Side-chain choices in a minibinder against a bacterial lipoprotein

The target is a betaproteobacterial protein containing an ABC-type transport auxiliary lipoprotein component domain. The site centres on a β-strand, flanked by a second strand, loops and a helix.

Target sequence: MKRRHILTCAGAVPLLLAGCASTQVPTRWYELKSEPPEAVPSPRPGDGSVWELSGRLPLPGTLERDTLVVSSGAAGVLPLLGHRWVVPLRDSIPQRLAGDLALLRGEGLVWLSPAPAGVVVARRLRVAIDTLVADEARQTLRLRARWWFTDTAAAATQPPSSGQADIDIALSGPSTDELAAAHRLALWRLARRISGAS

Starting binder, 76 residues: SRREEARALFRRFIRRLRRRFGYRWGLFYEFANGQVSTFPTTPPPSADASAEERADYRAYLEEFREFERDLREILQ

Computed backbone of the complex, before any changes:
């Protein structure tokens, strides 16, 4: 009678999930939050005039990317791979500025173009962002911007109102989250300057 | 220009603060049109903080006063 021989194979669990769980850092997404980063001052009494903000803001090319970027040297730009704007800044910047200006002036007094039907627009606002970038050391973020108003009727005897901002903001920390928050703060401070809430 | 000099001064001040104190007193500094605005993100050291921490905070305040003086001189 032949003996059964049973070889006990030590089953090495071969399960190297060859997927090293991830060799890439997951993408982090950032947004310009709708809430202002500071307490909203009381709206100043005004003439109740309605502003319409043009949604087509001239932006520097560094803001047309979906990654956050920092400047490097005299002419360099470093994209922060894996750190992206959930909404393109071309779309979100006009929305945040219009919302901020409405908070500063009063509800219903600032609209992103087009204003609702039946709303009488007294002034049209244009904003150009010339610079919005931090250096690669993430010490400060610079915002340079210009704005100007045009009347809805032929400008008769008054020149258009205009202004500019050149704002440097010290970052509150080294993280990319704080870099994104600094962008939001810079835009809020721009809105305050445009509204005259200083 | 005076504004470019003032900006360079501001950027050097922030670098010096971060190198010396890190972010411990988290004051947020804004420079615009020759003005510095701040808002605290953390409180100053409490009365029961270490003597070293209190001395560091006094040194920080001295740095800030020196910066404001230098800024005023540039922008006169």
């Amino acid at each position: 009678m032949k003996r059964r021989h049973i070889l006990t194979c030590a089953g090495a669990v071969p399960l190297l999930l060859a997927g090293c769980a991830s060799t890439q850092v997951p993408t982090r997404w950032y947004e310009l939050k709708s809430e202002p980063p500071e307490a909203v001052p009381s709206p100043r009494p005004g003439d109740g005039s309605v502003w319409e903000l043009s949604g087509r803001l001239p932006l520097p090319g560094t803001l047309e990317r979906d990654t956050l970027v920092v400047s490097s040297g005299a002419a360099g730009v470093l994209p922060l791979l894996g750190h992206r704007w959930v909404v393109p800044l071309r779309d979100s910047i006009p929305q945040r500025l219009a919302g901020d200006l409405a908070l500063l002036r009063g509800e219903g007094l600032v609209w992103l173009s087009p204003a609702p039907a039946g709303v009488v627009v007294a002034r049209r606002l244009r904003v150009a962002i010339d610079t919005l970038v931090a250096d690669e050391a993430r010490q400060t973020l610079r915002l340079r911007a210009r704005w100007w108003f045009t009347d809805t009727a032929a400008a008769a005897t008054q020149p258009p109102s205009s202004g500019q901002a050149d704002i440097d903001i010290a970052l509150s920390g080294p993280s990319t989250d704080e870099l994104a928050a600094a962008h939001r703060l810079a835009l809020w401070r721009l809105a305050r300057r445009i509204s005259g809430a200083s | 220009s005076r504004r470019e000099e003032a900006r360079a001064l501001f950027r050097r001040f922030i670098r010096r603060l971060r190198r010396r104190f890190g972010y411990r007193w988290g004051l947020f500094y804004e420079f615009a049109n020759g003005q510095v605005s701040t808002f605290p993100t953390t409180p100053p050291p409490s009365a029961d903080a270490s003597a070293e921490e209190r001395a560091d905070y006094r040194a920080y305040l001295e740095e800030f006063r020196e910066f404001e003086r230098d800024l005023r001189e540039i922008l006169q």

The binder lays its first strand along target residues Gly163 to Ala170, with its first helix near target Gln139 and Thr140. Each round mutates the parent sequence, meaning the best design so far. All structures and binding outcomes are computed, not measured.

Round 1. The isoleucine 14 to phenylalanine variant is predicted to bind far worse than the parent sequence. This helix isoleucine rests against target Gln139, Thr140 and Ala170, whereas the variant has no reliable placement on the target. The aromatic ring is probably too bulky here, and isoleucine stays.

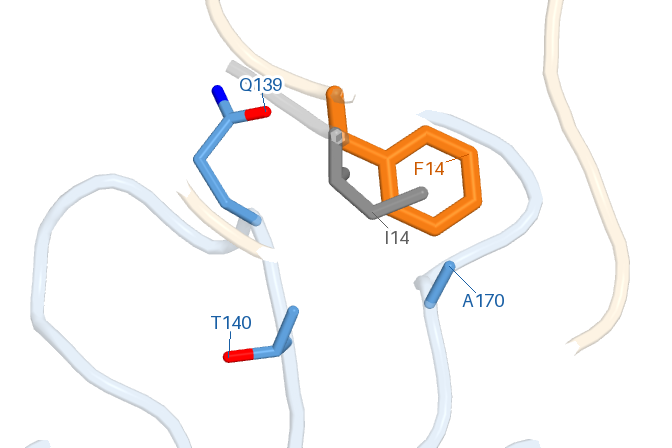
Isoleucine 14 (gray) to phenylalanine (orange), with target Gln139, Thr140 and Ala170 (blue). In every panel, a dashed line is a polar contact in that particular model; some don't hold up in repeat predictions, and the text doesn't count them.

Round 2. Mutating phenylalanine 31 to tyrosine gives essentially no shift in predicted binding. This strand residue's backbone hydrogen bond moves from target Asp168 to Asp166, and binder Leu27 pairs with target Ala170, but binder Arg7 loses its salt bridge to Asp166. Gains and losses may cancel, and phenylalanine is retained.

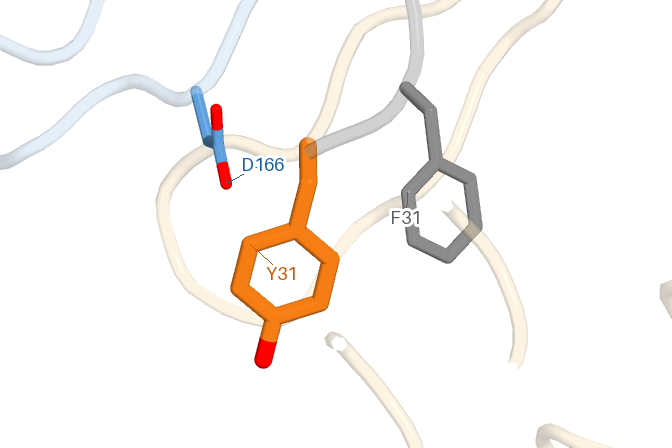
Phenylalanine 31 to tyrosine, with target Asp166.

Round 3. Following arginine 7 to glutamate and glutamate 30 to aspartate, the target is expected to be bound far more weakly. In the parent sequence, Arg7 forms salt bridges with target Asp166 and Asp168, and Glu30 with target Arg189. The variant cannot be placed with confidence and is dropped. Charge reversal in the helix, shorter reach from the strand, or both could be responsible.

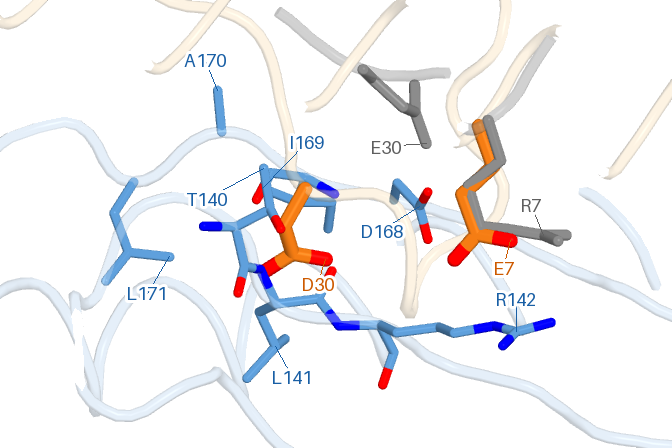
Arginine 7 to glutamate and glutamate 30 to aspartate, with target residues including Arg142 and Asp168.

Round 4. For phenylalanine 28 to serine, the predicted interface is far better. The ring only grazes target Ile169, Ala170 and Ser172, whereas serine hydrogen-bonds from the strand to target Arg189. The binder shifts: its Leu27 and Tyr29 backbones pair with target Ala170 and Asp168, and its Glu30 gains a salt bridge to target Arg193, although its Arg7 loses one to Asp166. A small polar side chain plausibly lets the strand seat better. This becomes the parent sequence.

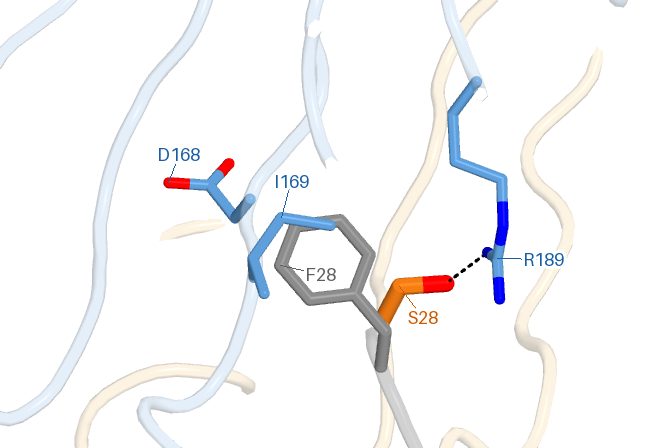
Phenylalanine 28 to serine, with target Asp168, Ile169 and Arg189.

Round 5. With arginine 18 to methionine and tyrosine 29 to asparagine, modelled engagement fades sharply. Binder Arg18, on the helix, donates a hydrogen bond to the backbone of target Leu171, while binder Tyr29 lies against target Asp168. Methionine cannot donate that bond, and asparagine suits strands poorly, so either may contribute. No dependable complex emerges, and neither mutation is kept.

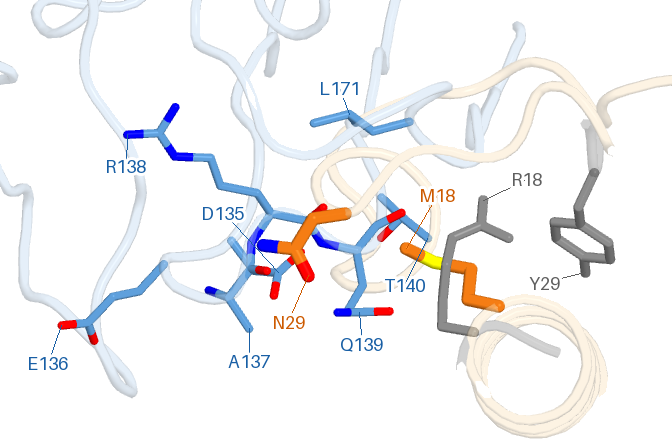
Arginine 18 to methionine and tyrosine 29 to asparagine, with target residues including Gln139, Thr140 and Leu171.

Round 6. Under arginine 18 to phenylalanine and tyrosine 23 to tryptophan, predicted binding is severely impaired. Binder Tyr23, in a loop, lies along target Leu171 to Pro174. Tryptophan may crowd that stretch, and phenylalanine cannot replace the arginine's hydrogen bond. The variant's position is uncertain, the effects cannot be separated, and both mutations are discarded.

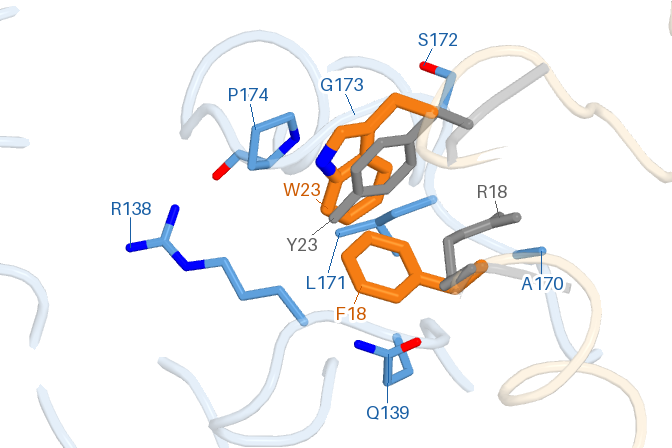
Arginine 18 to phenylalanine and tyrosine 23 to tryptophan, with target residues including Leu171 to Pro174.

Round 7. The glutamate 30 to proline variant is far inferior to the parent sequence in computed binding. Glutamate touches target Ile167 and forms salt bridges with Arg189 and Arg193; with proline, no convincing bound arrangement appears. Proline removes the charge and probably distorts the strand, so glutamate remains.

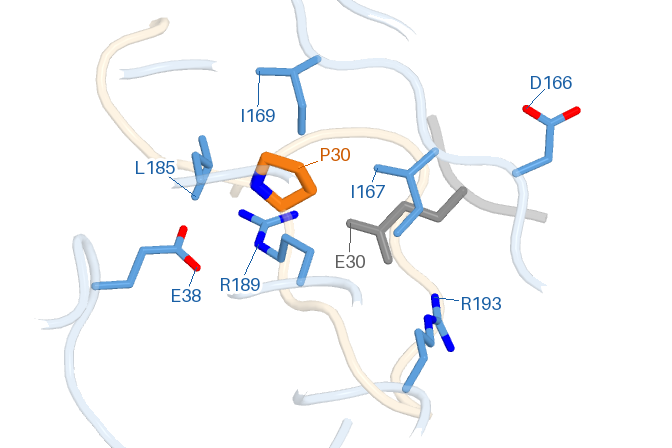
Glutamate 30 to proline, with target residues including Ile167, Arg189 and Arg193.

Round 8. Mutating phenylalanine 31 to leucine brings an improvement in predicted binding. Leucine keeps the backbone hydrogen bond to target Asp166 and also nestles against that residue. Binder Arg7 regains its salt bridge there, and binder Arg18 adds a bond to the backbone of target Gln139, though binder Glu30 loses its packing against target Arg189. The smaller side chain seems to fit better, and it is carried forward.

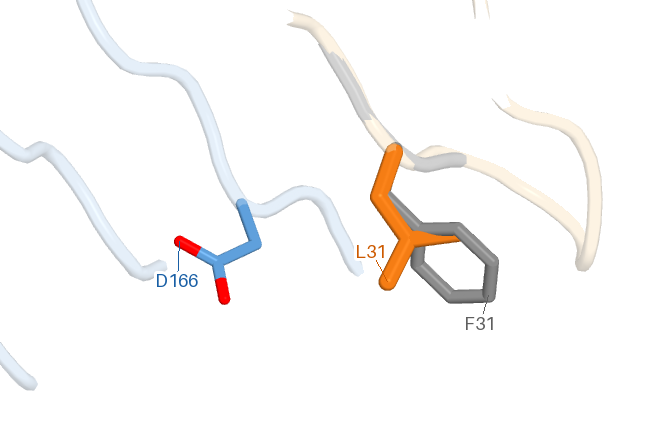
Phenylalanine 31 to leucine, with target Asp166.

Round 9. Following leucine 27 to phenylalanine, the target is predicted to be bound far less well. Leucine pairs through its backbone with target Ala170, and the variant finds no reliable position. A backbone contact does not explain a side-chain preference, though the ring may disturb local packing. Leucine stays.

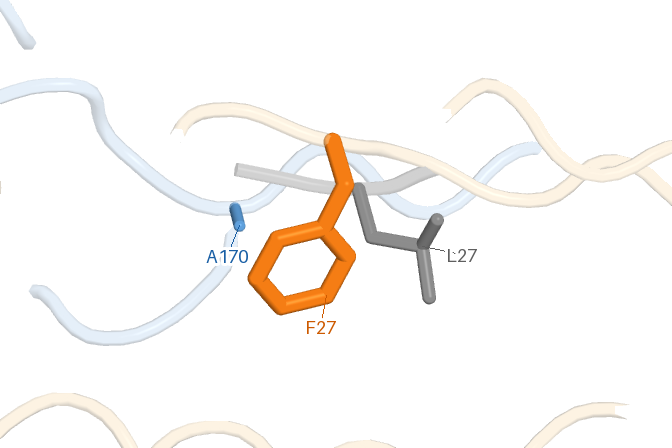
Leucine 27 to phenylalanine, with target Ala170.

Round 10. For phenylalanine 39 to tryptophan, the computed interface is far worse. Phenylalanine, on the binder's second strand, only brushes target Arg189 and Arg193, yet the variant yields no trustworthy complex. Such light contacts leave the loss unexplained, and the parent sequence stands.

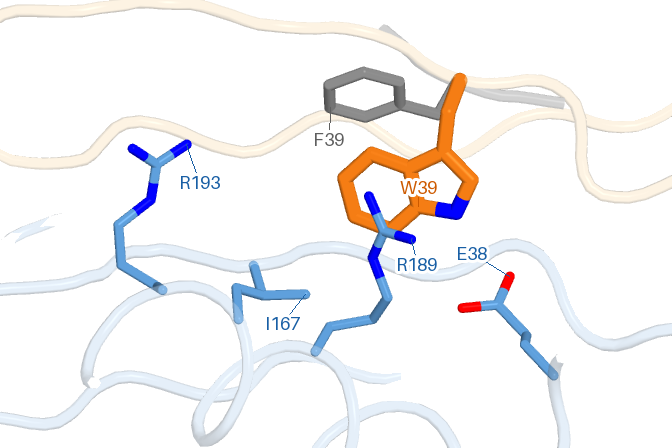
Phenylalanine 39 to tryptophan, with target Glu38, Ile167, Arg189 and Arg193.

Round 11. With arginine 18 to serine, predicted engagement falls steeply. Arginine hydrogen-bonds to the target backbone at Gln139 and Leu171, a distance serine is probably too short to span. The variant cannot be located reliably on the target and is set aside.

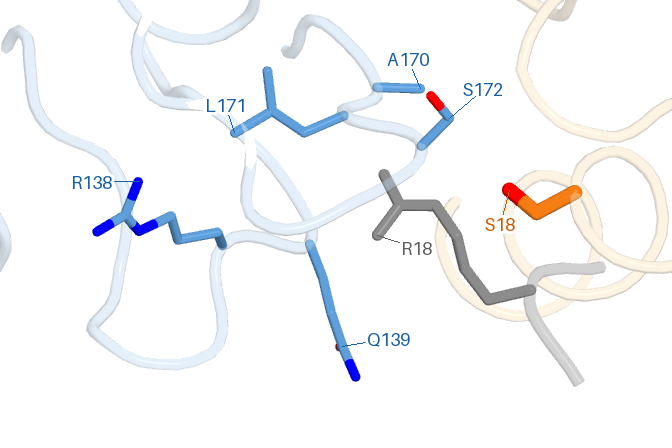
Arginine 18 to serine, with target residues including Gln139 and Leu171.

Round 12. Under tyrosine 29 to leucine and leucine 31 to isoleucine, modelled binding is improved. Both positions keep their backbone bonds, to target Asp168 and Asp166 respectively. Binder Phe10 now meets target Thr140, and binder Glu30 again lies against target Arg189, while packing is lost between binder residue 31 and Asp166 and between binder Arg7 and Asp168. Isoleucine's preference for strands may help, but neither mutation can be credited alone. Both enter the parent sequence.

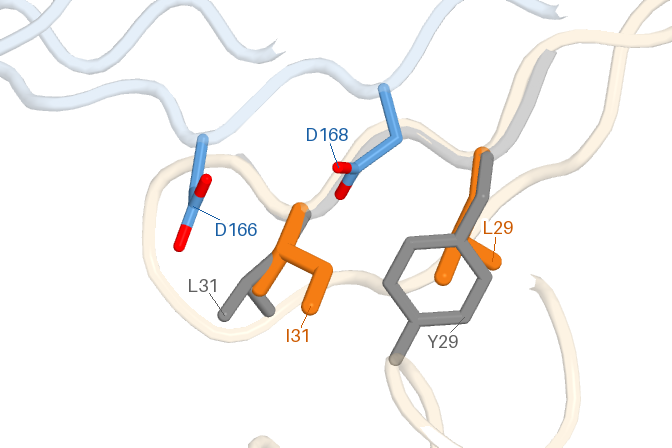
Tyrosine 29 to leucine and leucine 31 to isoleucine, with target Asp166 and Asp168.

Round 13. The arginine 18 to threonine variant is predicted to bind far worse than the parent sequence. Arginine reaches the backbone of target Leu171, whereas threonine makes no lasting target contact. Binder Ile14 also loses touch with target Thr140, and binder Ser28 with target Ile169 and Arg189. New packing elsewhere apparently cannot compensate, and arginine is retained.

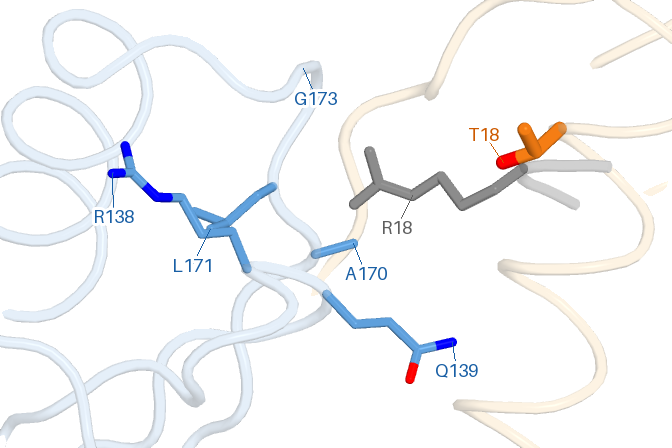
Arginine 18 to threonine, with target residues including Gln139 and Leu171.

Round 14. Mutating arginine 3 to serine produces no clear shift in expected binding. This helix arginine only skims target Gln164, and serine has no steady target partner, so there seems little to lose. The parent sequence is unchanged.

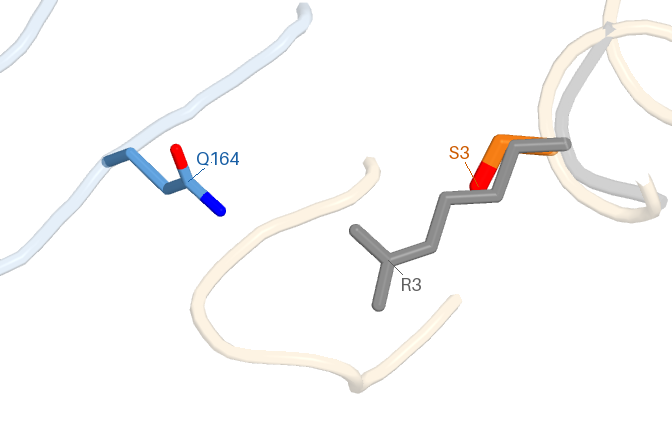
Arginine 3 to serine, with target Gln164.

Round 15. Following leucine 29 to arginine, the target is predicted to be bound far more weakly. Arginine keeps the backbone bond to target Asp168 and adds packing and a salt bridge there. However, binder Arg7 loses its bridge to target Asp166, binder Ala32 its contact with target Ala165, and binder Asn33 its backbone pairing with target Gln164. The new charge pair appears to cost more than it brings, and leucine is kept.

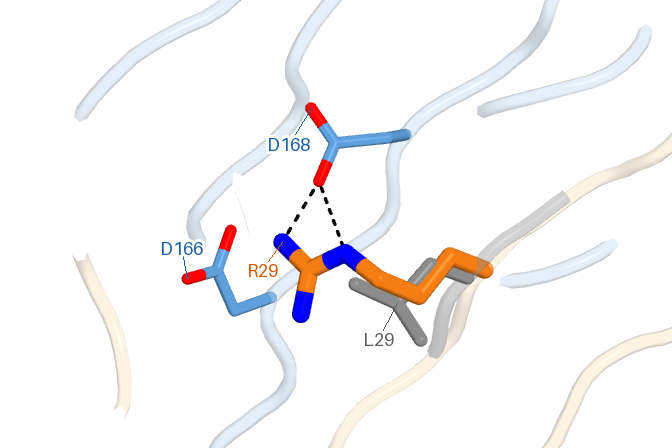
Leucine 29 to arginine, with target Asp166 and Asp168.

The best design is that of round 12, which carries Ser28, Leu29 and Ile31 and is predicted to bind far better than the start.

Final sequence: SRREEARALFRRFIRRLRRRFGYRWGLSLEIANGQVSTFPTTPPPSADASAEERADYRAYLEEFREFERDLREILQ

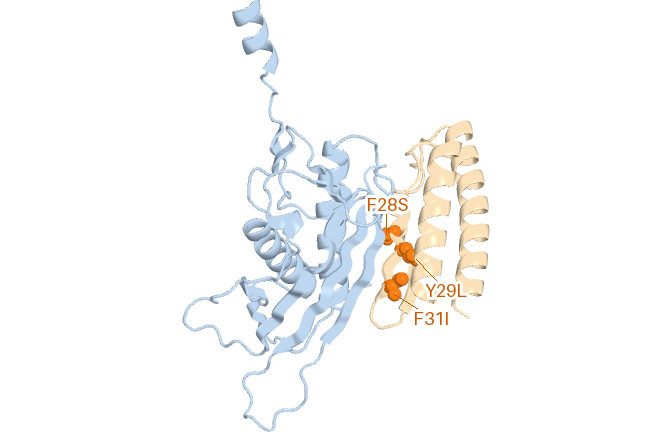
The final complex, with the target pale blue, the binder pale orange and side chains that differ from the start as orange spheres.

Against this target, the predictions favor a binder whose residues 27 to 33 pair backbone to backbone with target Ala170, Asp168, Asp166 and Gln164. Along that stretch they favor aliphatic side chains at 27, 29 and 31, a small polar serine at 28 facing target Arg189, and glutamate at 30 to meet target Arg189 and Arg193. On the helix, they favor a compact hydrophobic Ile14 and a long hydrogen-bond donor, Arg18, that reaches the target backbone. Binder Arg7 complements the target's aspartates and binder Tyr23 covers the adjoining target loop, though neither is varied alone.

The predictions disfavor larger aromatic side chains at binder positions 14, 27 and 39, a return to phenylalanine at 28, short side chains at 18, proline at 30, and arginine at 29, even though it adds a salt bridge.